The target is holo-[acyl-carrier-protein] synthase from Bordetella parapertussis.

Target sequence: MSSVSAAGATPPASPGCIAGIGMDLLRIERIERALARHGDRFAQKILGPEELAKFHARRRRDPARGVRFLATRFAAKEAFSKAIGLGMRMPMSWRRVQTLNALGGRPVLVIGAELADWFDARFGAAHVSITDESDMAAAYVIVERKPAPDGRP

Starting minibinder sequence: DDDDEIIAALKKEMKILIAIMRKFGPTEELMDAFFDAFVEVLVRTDDDDDDDDEELLQLRWEFYQFYYAV

Predicted starting complex, target first:
Amino acid sequence: MSSVSAAGATPPASPGCIAGIGMDLLRIERIERALARHGDRFAQKILGPEELAKFHARRRRDPARGVRFLATRFAAKEAFSKAIGLGMRMPMSWRRVQTLNALGGRPVLVIGAELADWFDARFGAAHVSITDESDMAAAYVIVERKPAPDGRP
Amino acid sequence: DDDDEIIAALKKEMKILIAIMRKFGPTEELMDAFFDAFVEVLVRTDDDDDDDDEELLQLRWEFYQFYYAV
Repeated sequence: MSSVSAAGATPPASPGCIAGIGMDLLRIERIERALARHGDRFAQKILGPEELAKFHARRRRDPARGVRFLATRFAAKEAFSKAIGLGMRMPMSWRRVQTLNALGGRPVLVIGAELADWFDARFGAAHVSITDESDMAAAYVIVERKPAPDGRP
Repeated sequence: DDDDEIIAALKKEMKILIAIMRKFGPTEELMDAFFDAFVEVLVRTDDDDDDDDEELLQLRWEFYQFYYAV
């Protein structure tokens, strides 16, 4: 007995909870090359203040971990920009969303004040997963529908 | 200024790369060249408001379509 509907494509953004999804897959070498060519100027254009502090701390211990930190956060910002349907257009920009860590190390998206009003008007929660393997960094973001004002299920 | 001329040349290169990838499909080399040009423009741009550069933002958005066009 099949529990999966195969009748046509299931509409995305159903009344359930998902409003958008985005992913990005990035060769770490691209980030490494950018850092080699432009130094900290590149990291400063991409990373928010808390991310930048973590980047410097990671790089001080192990330069390769700094590169991978930047690569995963670059990918996360890309994935987020796609999930919200804007790309890097106003009010979205690189530093206006950060991926930080909650207790236990779980990655969480922190939306900057300059973007928050736009985001909260359109979406509920945002969720991120990041990883890096071998030569690639990846990020996946989903954003939920904004909750209905009357609490309708 | 010298940066303005360099940025204009880099944007022209990015437009050409987009056109080639649209017609013939992306390759790692073409995507690397685009990424490098994009970063060069980004680091040369004033931090005050990168989001005012609609041309660069449009080029970046078009580039994203090649990552996920499957």

All structures and binding outcomes described here are computed, and none has been measured.

## Design 1

The first design combines p.Phe35Tyr, p.Asp36Pro and p.Val43Ser in binder helix 2. Phe35 rests against target Arg30 and Phe74, Asp36 forms a salt bridge with target Arg33, and Val43 lies against target His38, Arg41 and Phe42. Given these mutations, the binder is predicted to bind far worse. No reliable pose emerges. Proline may disrupt the helix, and the other changes make nonpolar contacts more polar, but their effects cannot be separated.

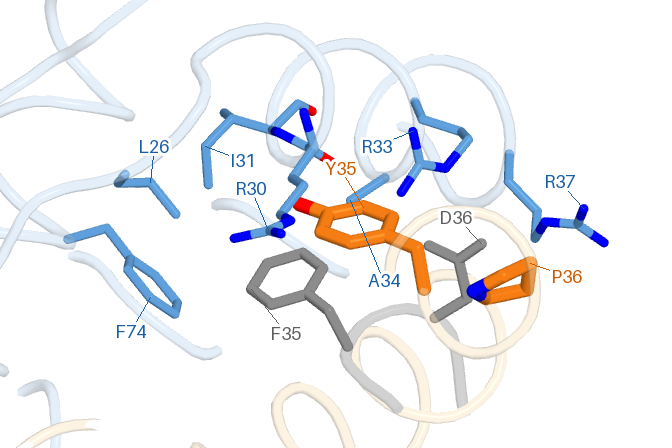
Mutations p.Phe35Tyr and p.Asp36Pro laid onto the starting pose, with old side chains gray, new ones orange and target residues, including Arg30, Arg33 and Phe74, blue. Throughout, dashed lines are the polar contacts of just the one model drawn; the discussion ignores those that don't recur across predictions.

## Design 2

Mutation p.Asp50Glu lengthens an acidic side chain in binder helix 3 that pairs with target Lys45. Following this change, the modelled complex shows essentially unchanged binding. Glu50 keeps that salt bridge and adds one to target Arg95, which apparently brings little net benefit.

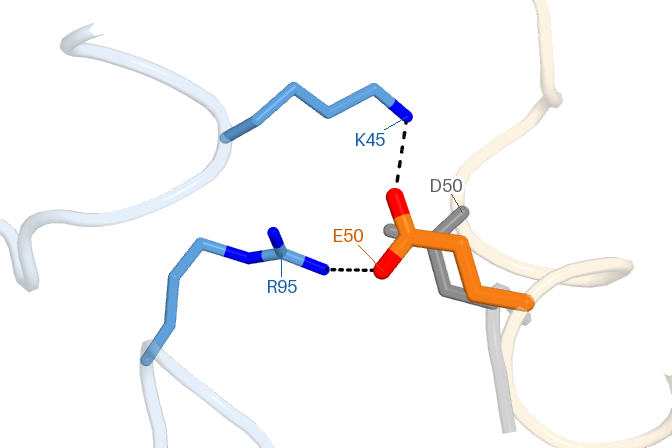
Mutation p.Asp50Glu with target Lys45 and Arg95.

## Design 3

In binder helix 4, p.Tyr64Trp replaces a ring that hydrogen-bonds to target Glu78 and lies against both it and Lys82. Relative to the running best, still the starting design, the predicted interaction is neither stronger nor weaker. Trp64 preserves these contacts and reaches target Gly87, suggesting that extra ring area matters little here.

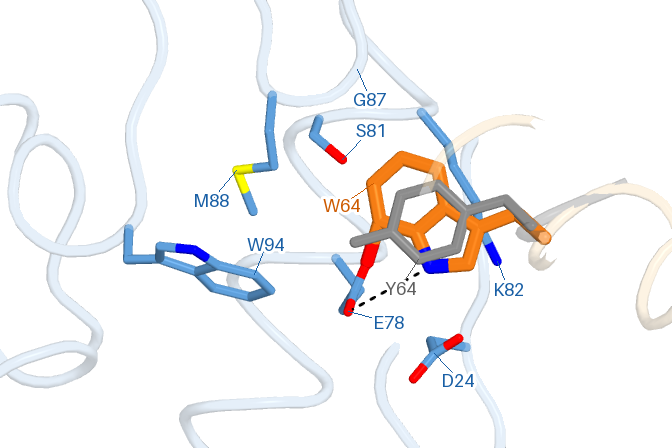
Mutation p.Tyr64Trp with target Glu78, Lys82 and Gly87.

## Design 4

Mutation p.Asp51Val replaces a binder helix 3 residue that touches target Met90 and forms a salt bridge with target Arg96. The computed effect on binding is strongly detrimental. The binder can no longer be placed reliably. Losing the charge pair is a plausible cause, and valine's modest helix propensity may contribute.

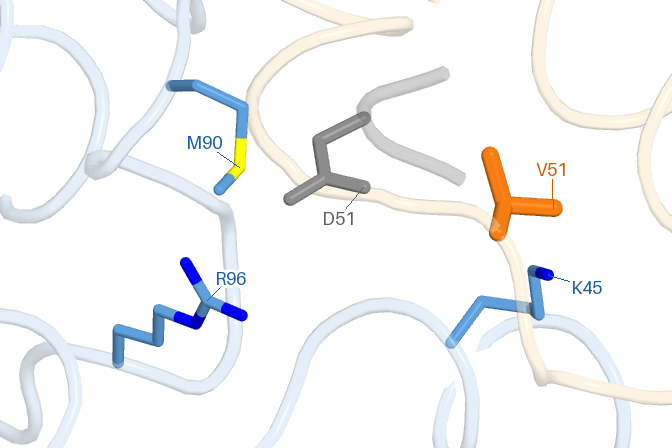
Mutation p.Asp51Val laid onto the starting pose, with target Lys45, Met90 and Arg96.

## Design 5

Mutation p.Val39Ala trims a binder helix 2 side chain that contacts target Ala34, His38 and Phe42. With this mutation, the binder is expected to bind better, and the design becomes the running best.

Ala39 touches only target Phe42, but binder Phe35 now reaches target Ile31 and Phe42, and binder Phe38 reaches target Phe74. The smaller residue probably lets the helix seat its aromatic rings more snugly. This seems to outweigh the hydrogen bonds lost from binder Glu40 to target His38 and from binder Tyr68 to the target Met23 backbone.

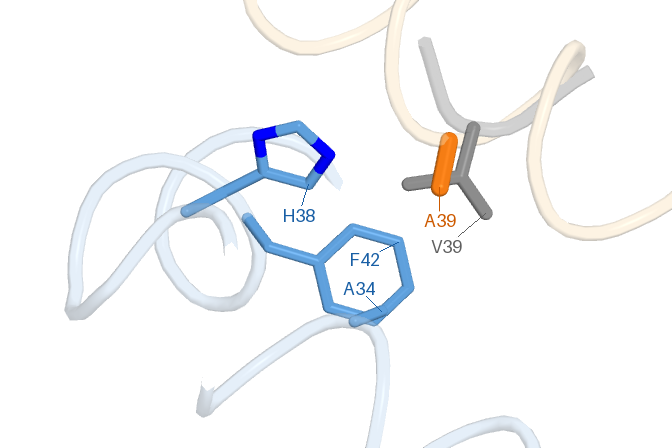
Mutation p.Val39Ala with target Ala34, His38 and Phe42.

## Design 6

Mutation p.Glu40Gln neutralizes a binder helix 2 residue lying against target His38. After the substitution, the complex shows impaired predicted binding. Gln40 still touches that histidine, so the contacts do not explain the result. Weaker attraction to this arginine-rich stretch of the target is one possibility.

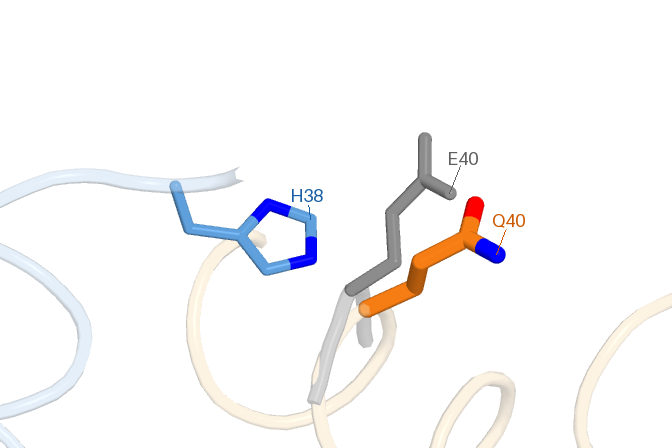
Mutation p.Glu40Gln with target His38.

## Design 7

Binder helix 2 receives p.Glu28Asp, p.Ala39Met and p.Glu40Ile. Glu28 pairs with target Arg27 and Arg30, while Ala39 and Glu40 touch target Phe42 and His38, respectively. Compared with the running best, the modelled interaction is far weaker.

The binder shifts, and Asp28 pairs only with target Arg30. Met39 and Ile40 both touch target His38, but binder Phe35 leaves target Arg30 and Ile31, and binder Asp36 loses its salt bridge to target Arg33. Methionine may wedge the helix out of place, although its effect is not isolated.

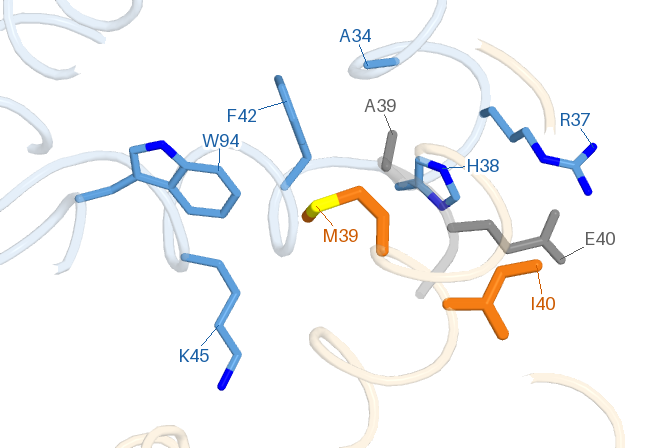
Mutations p.Ala39Met and p.Glu40Ile with target Ala34, His38 and Phe42.

## Design 8

Binder helix 4 receives p.Leu57Gln, p.Gln58Asp and p.Tyr64Gln. Leu57 only grazes target Met92 and Trp94, Gln58 grazes target Arg89, and Tyr64 engages target Glu78 and Lys82. The predicted effect is favorable, and all three mutations join the running best.

Gln57 lies against target Met88 and hydrogen-bonds to its backbone, Asp58 pairs with target Arg89, and Gln64 preserves the tyrosine's contacts. Polar groups may suit this target loop by satisfying its backbone and charge, but no single mutation can be credited.

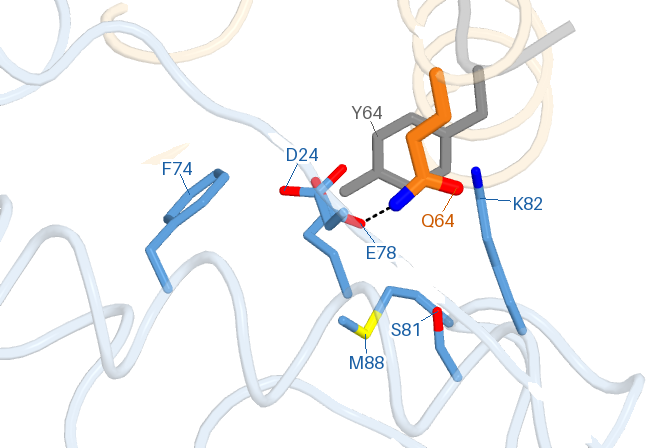
Mutation p.Tyr64Gln with target Glu78, Ser81 and Lys82.

## Design 9

Here p.Glu28Asp alone shortens the binder residue that pairs with target Arg27 and Arg30. Given this mutation, the binder is predicted to bind about as well as before. Asp28 keeps only the Arg27 salt bridge, so one pairing appears sufficient. This points to binder positions 39 and 40 as the likelier problem in design 7.

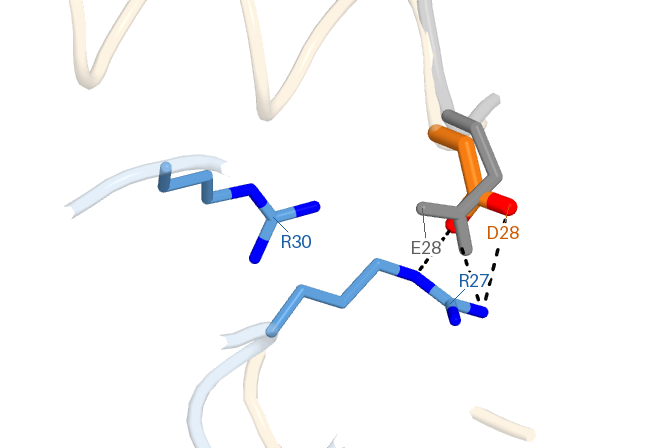
Mutation p.Glu28Asp with target Arg27 and Arg30.

## Design 10

This design combines p.Glu28Ala, p.Phe35Met and p.Asp51Asn. Binder Glu28 pairs with target Arg27 and Arg30, Phe35 sits among target Arg30, Ile31, Phe42 and Phe74, and Asp51 engages target Met90, Ser93 and Arg96. Following these mutations, the modelled complex shows impaired binding.

Ala28 and Asn51 form no salt bridges, Met35 retains only target Arg30 and Phe74, and binder Phe38 leaves target Phe74. Lost charge, looser packing or both could be responsible.

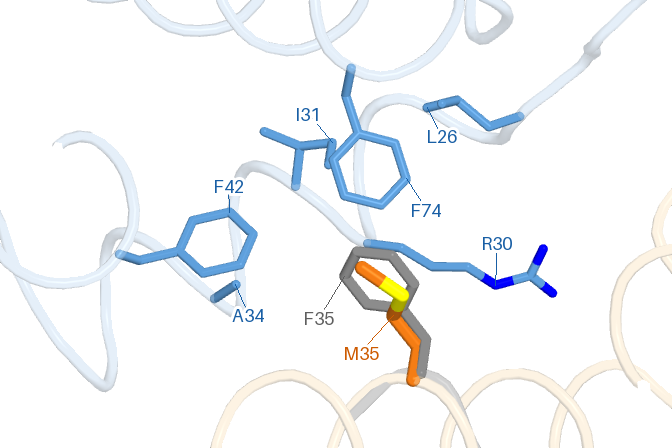
Mutation p.Phe35Met with target Arg30, Ile31, Phe42 and Phe74.

## Design 11

Mutation p.Arg60His replaces a binder helix 4 residue that touches target Phe74 and forms a salt bridge with target Glu78. Relative to the running best, the predicted interaction is stronger, and the mutation is carried forward.

His60 hydrogen-bonds to target Glu78 and rests against target Met88 and Trp94. Binder Gln57 gains a hydrogen bond to the target Met90 backbone, and binder Trp61 gains contact with target Leu86 and Arg89, although helix 2 loses some contacts. A compact, mostly neutral ring may fit this site better while reducing repulsion from the basic target surface.

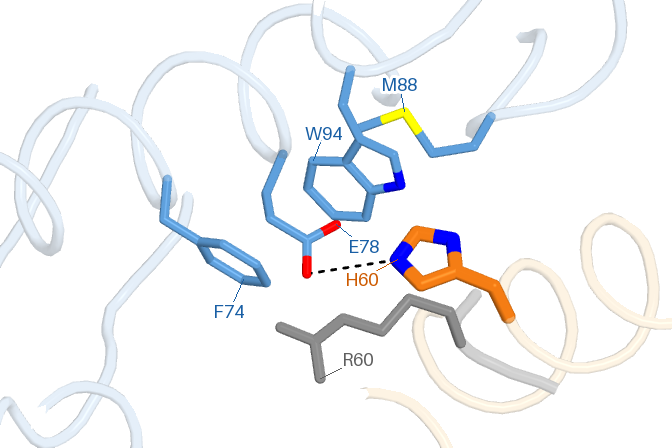
Mutation p.Arg60His with target Phe74, Glu78, Met88 and Trp94.

## Design 12

Mutation p.Tyr68Asp alters a residue near the binder's C-terminus that now has no persistent target contact. After this change, the complex shows about the same computed binding. Asp68 pairs with target Lys82, and binder Glu28 regains its bridge to target Arg30. The cost of removing water from these charges may offset their attraction.

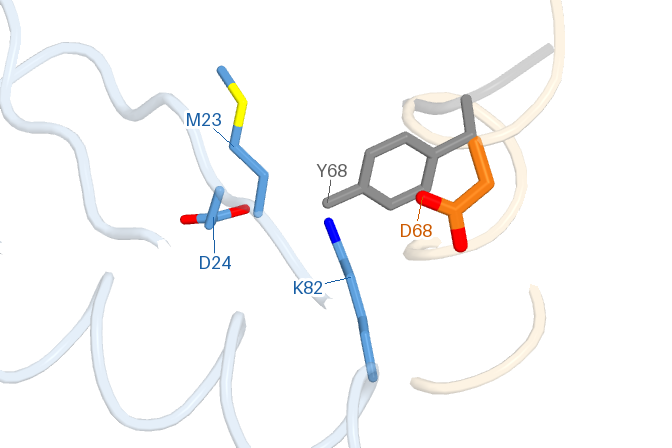
Mutation p.Tyr68Asp with target Met23, Asp24 and Lys82.

## Design 13

Mutation p.Asp50Glu recurs, now with binder Asp50 already bridging target Lys45 and Arg95. Its predicted effect on binding is neutral. Glu50 keeps both salt bridges and lies along target Lys45, suggesting that either acid serves here.

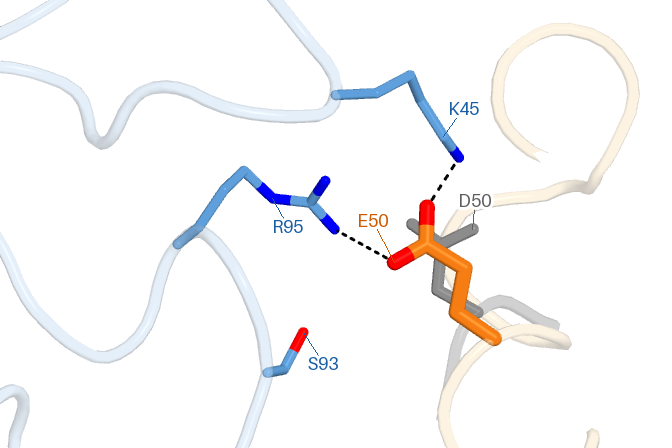
Mutation p.Asp50Glu with target Lys45, Ser93 and Arg95.

## Design 14

This design combines p.Asp32Tyr, p.Asp51Gln and p.Tyr67Leu. Binder Asp32 pairs with target Arg30 and Arg33, Asp51 pairs with target Arg96, and Tyr67 brushes target Asp24, Leu25 and Lys82. With these mutations, the binder is expected to bind worse.

Tyr32 hydrogen-bonds to target Glu29, Gln51 touches target Met90 and Ser93, and Leu67 remains peripheral. The new contacts probably fail to replace the salt bridges of the two aspartates, though individual contributions are unresolved.

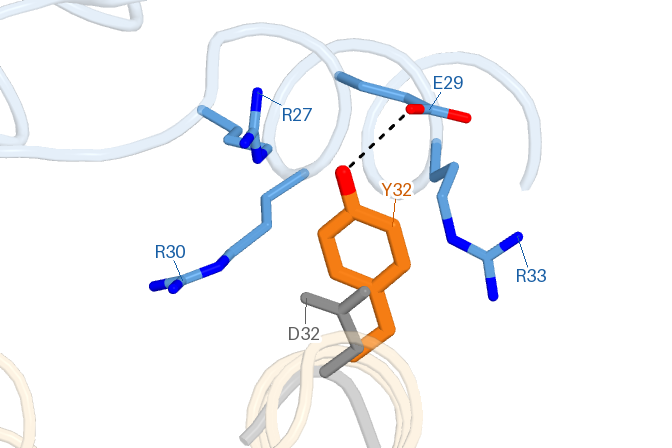
Mutation p.Asp32Tyr with target Glu29, Arg30 and Arg33.

## Design 15

Mutation p.Asp36Glu extends a binder helix 2 residue paired with target Arg33 and Arg37. Following the change, the modelled complex shows essentially unchanged binding. Glu36 retains both salt bridges, presumably because the flexible arginines accommodate its length.

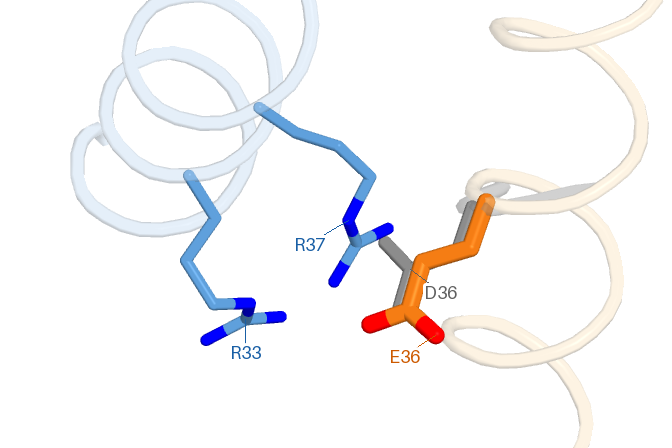
Mutation p.Asp36Glu with target Arg33 and Arg37.

## Design 16

The mutations are p.Asp36Met, p.Leu42Gln and p.Tyr67Phe. Binder Asp36 pairs with target Arg33 and Arg37, Leu42 rests against target Lys45 and Ile46, and Tyr67 makes only glancing contact. Against the running best, the predicted interaction is far weaker.

Met36 touches target Arg33 and Ala34 without salt bridges, Gln42 keeps only a backbone hydrogen bond to target Lys45, and Phe67 has no lasting contact. A polar amide in place of leucine may be costly, perhaps compounded by the lost charge, but neither change is tested alone.

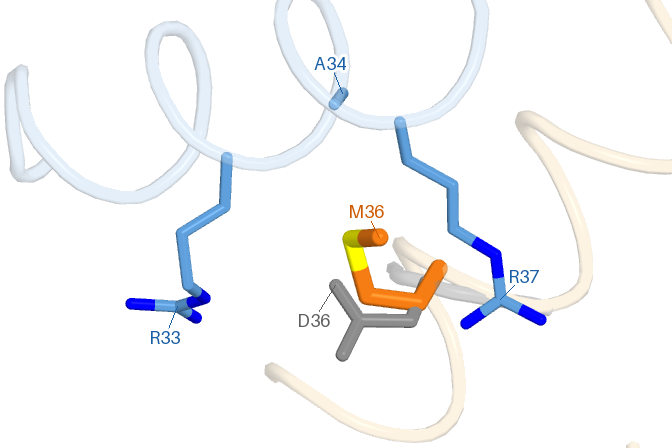
Mutation p.Asp36Met with target Arg33, Ala34 and Arg37.

## Design 17

This design combines p.Phe38Asn, p.Thr45Leu and p.Asp50Glu. Binder Phe38 touches target Trp94, binder loop residue Thr45 makes backbone hydrogen bonds to target Arg41 and Lys45, and Asp50 pairs with target Lys45 and Arg95. The computed effect is neutral.

Leu45 and Glu50 preserve those interactions, as is reasonable for backbone bonds and a conserved charge. Asn38 scarcely reaches target Trp94, but binder Leu42 trades its usual packing for that ring, possibly compensating.

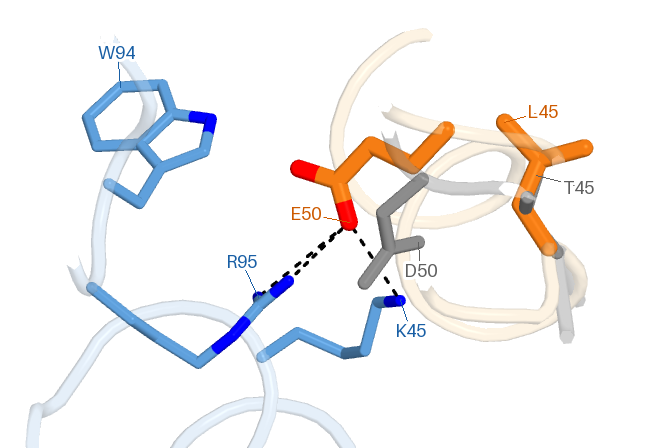
Mutations p.Asp50Glu and p.Thr45Leu with target Lys45, Trp94 and Arg95.

## Design 18

Mutation p.Asp36Trp replaces the binder's acidic partner for target Arg33 and Arg37. Given this mutation, the binder is predicted to bind much as before. Trp36 lies against both arginines, binder Glu40 picks up a salt bridge to target Arg37, and binder Phe35 reaches target Ala34 and Phe42. Aromatic rings associate well with arginine, which may help offset the lost charge.

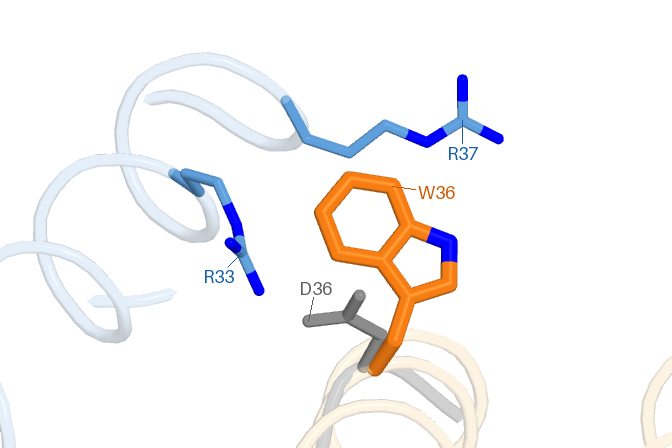
Mutation p.Asp36Trp with target Arg33 and Arg37.

## Design 19

The mutations are p.Leu42Ile, p.Trp61Ser and p.Tyr68Trp. Binder Leu42 contacts target Lys45 and Ile46, Trp61 covers target Gly85, Leu86, Gly87 and Arg89, and Tyr68 has no stable partner. After these changes, the complex shows about the same predicted binding.

Ile42 still touches target Lys45, Ser61 hydrogen-bonds to the target Met88 backbone, and Trp68 meets target Lys82. These and other new contacts may balance the loss of the ring at position 61.

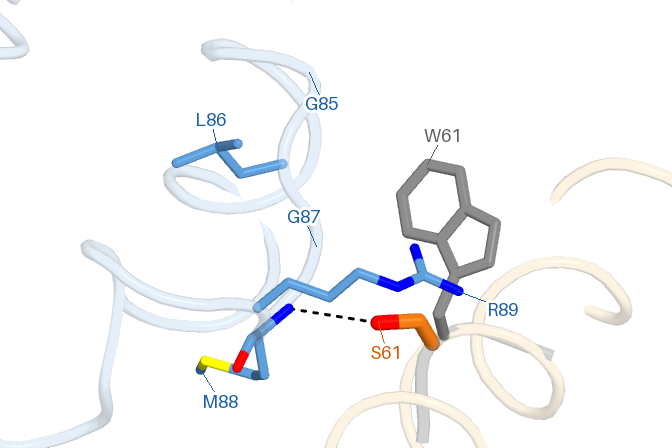
Mutation p.Trp61Ser with the target loop from Gly85 to Arg89.

## Overall best design

Design 11 is the overall best, carrying p.Val39Ala, p.Leu57Gln, p.Gln58Asp, p.Arg60His and p.Tyr64Gln. It is predicted to bind far better than the starting design, and its interface is modelled with confidence.

Final sequence: DDDDEIIAALKKEMKILIAIMRKFGPTEELMDAFFDAFAEVLVRTDDDDDDDDEELQDLHWEFQQFYYAV

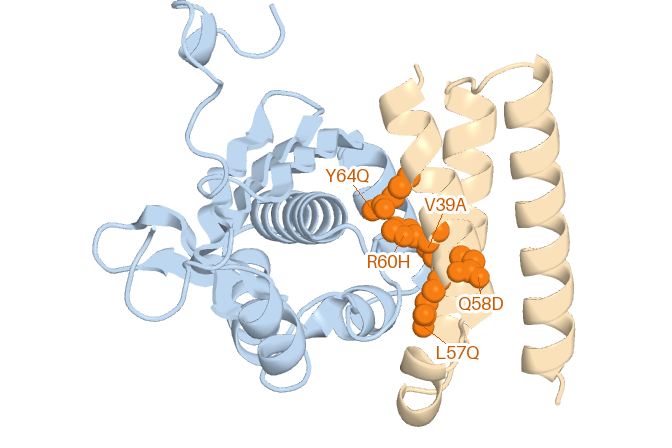
The whole final complex, with the target pale blue, the binder pale orange and side chains that differ from the start as orange spheres.

## What the predictions favor

Along binder helix 2, the predictions favor a nonpolar face: Phe35 against target Arg30 and Phe74, a small alanine at position 39 against target Phe42, and aliphatic residues at 42 and 43. Acidic residues flank this face, with binder Glu28, Asp32, Asp47, Asp50 and Asp51 pairing with target arginines and Lys45. Either acid serves at binder positions 28, 36 and 50, position 36 also accepts tryptophan, and position 40 prefers glutamate to glutamine.

On binder helix 4, they favor histidine over arginine at position 60, beside target Glu78, Met88 and Trp94. Binder Gln57, Asp58 and Gln64 are supported as a group, with the glutamines supplying hydrogen bonds in the final complex. Added contacts at positions 50 and 68, or a larger ring at 64, bring no evident predicted gain.

The predictions argue most directly against valine at binder position 51, and every design lacking Asp51 fares worse. Proline within helix 2, replacement of Asp32 or Phe35, bulk at 39 and polar residues at 42 or 43 also appear best avoided, although that evidence comes mainly from combined mutations.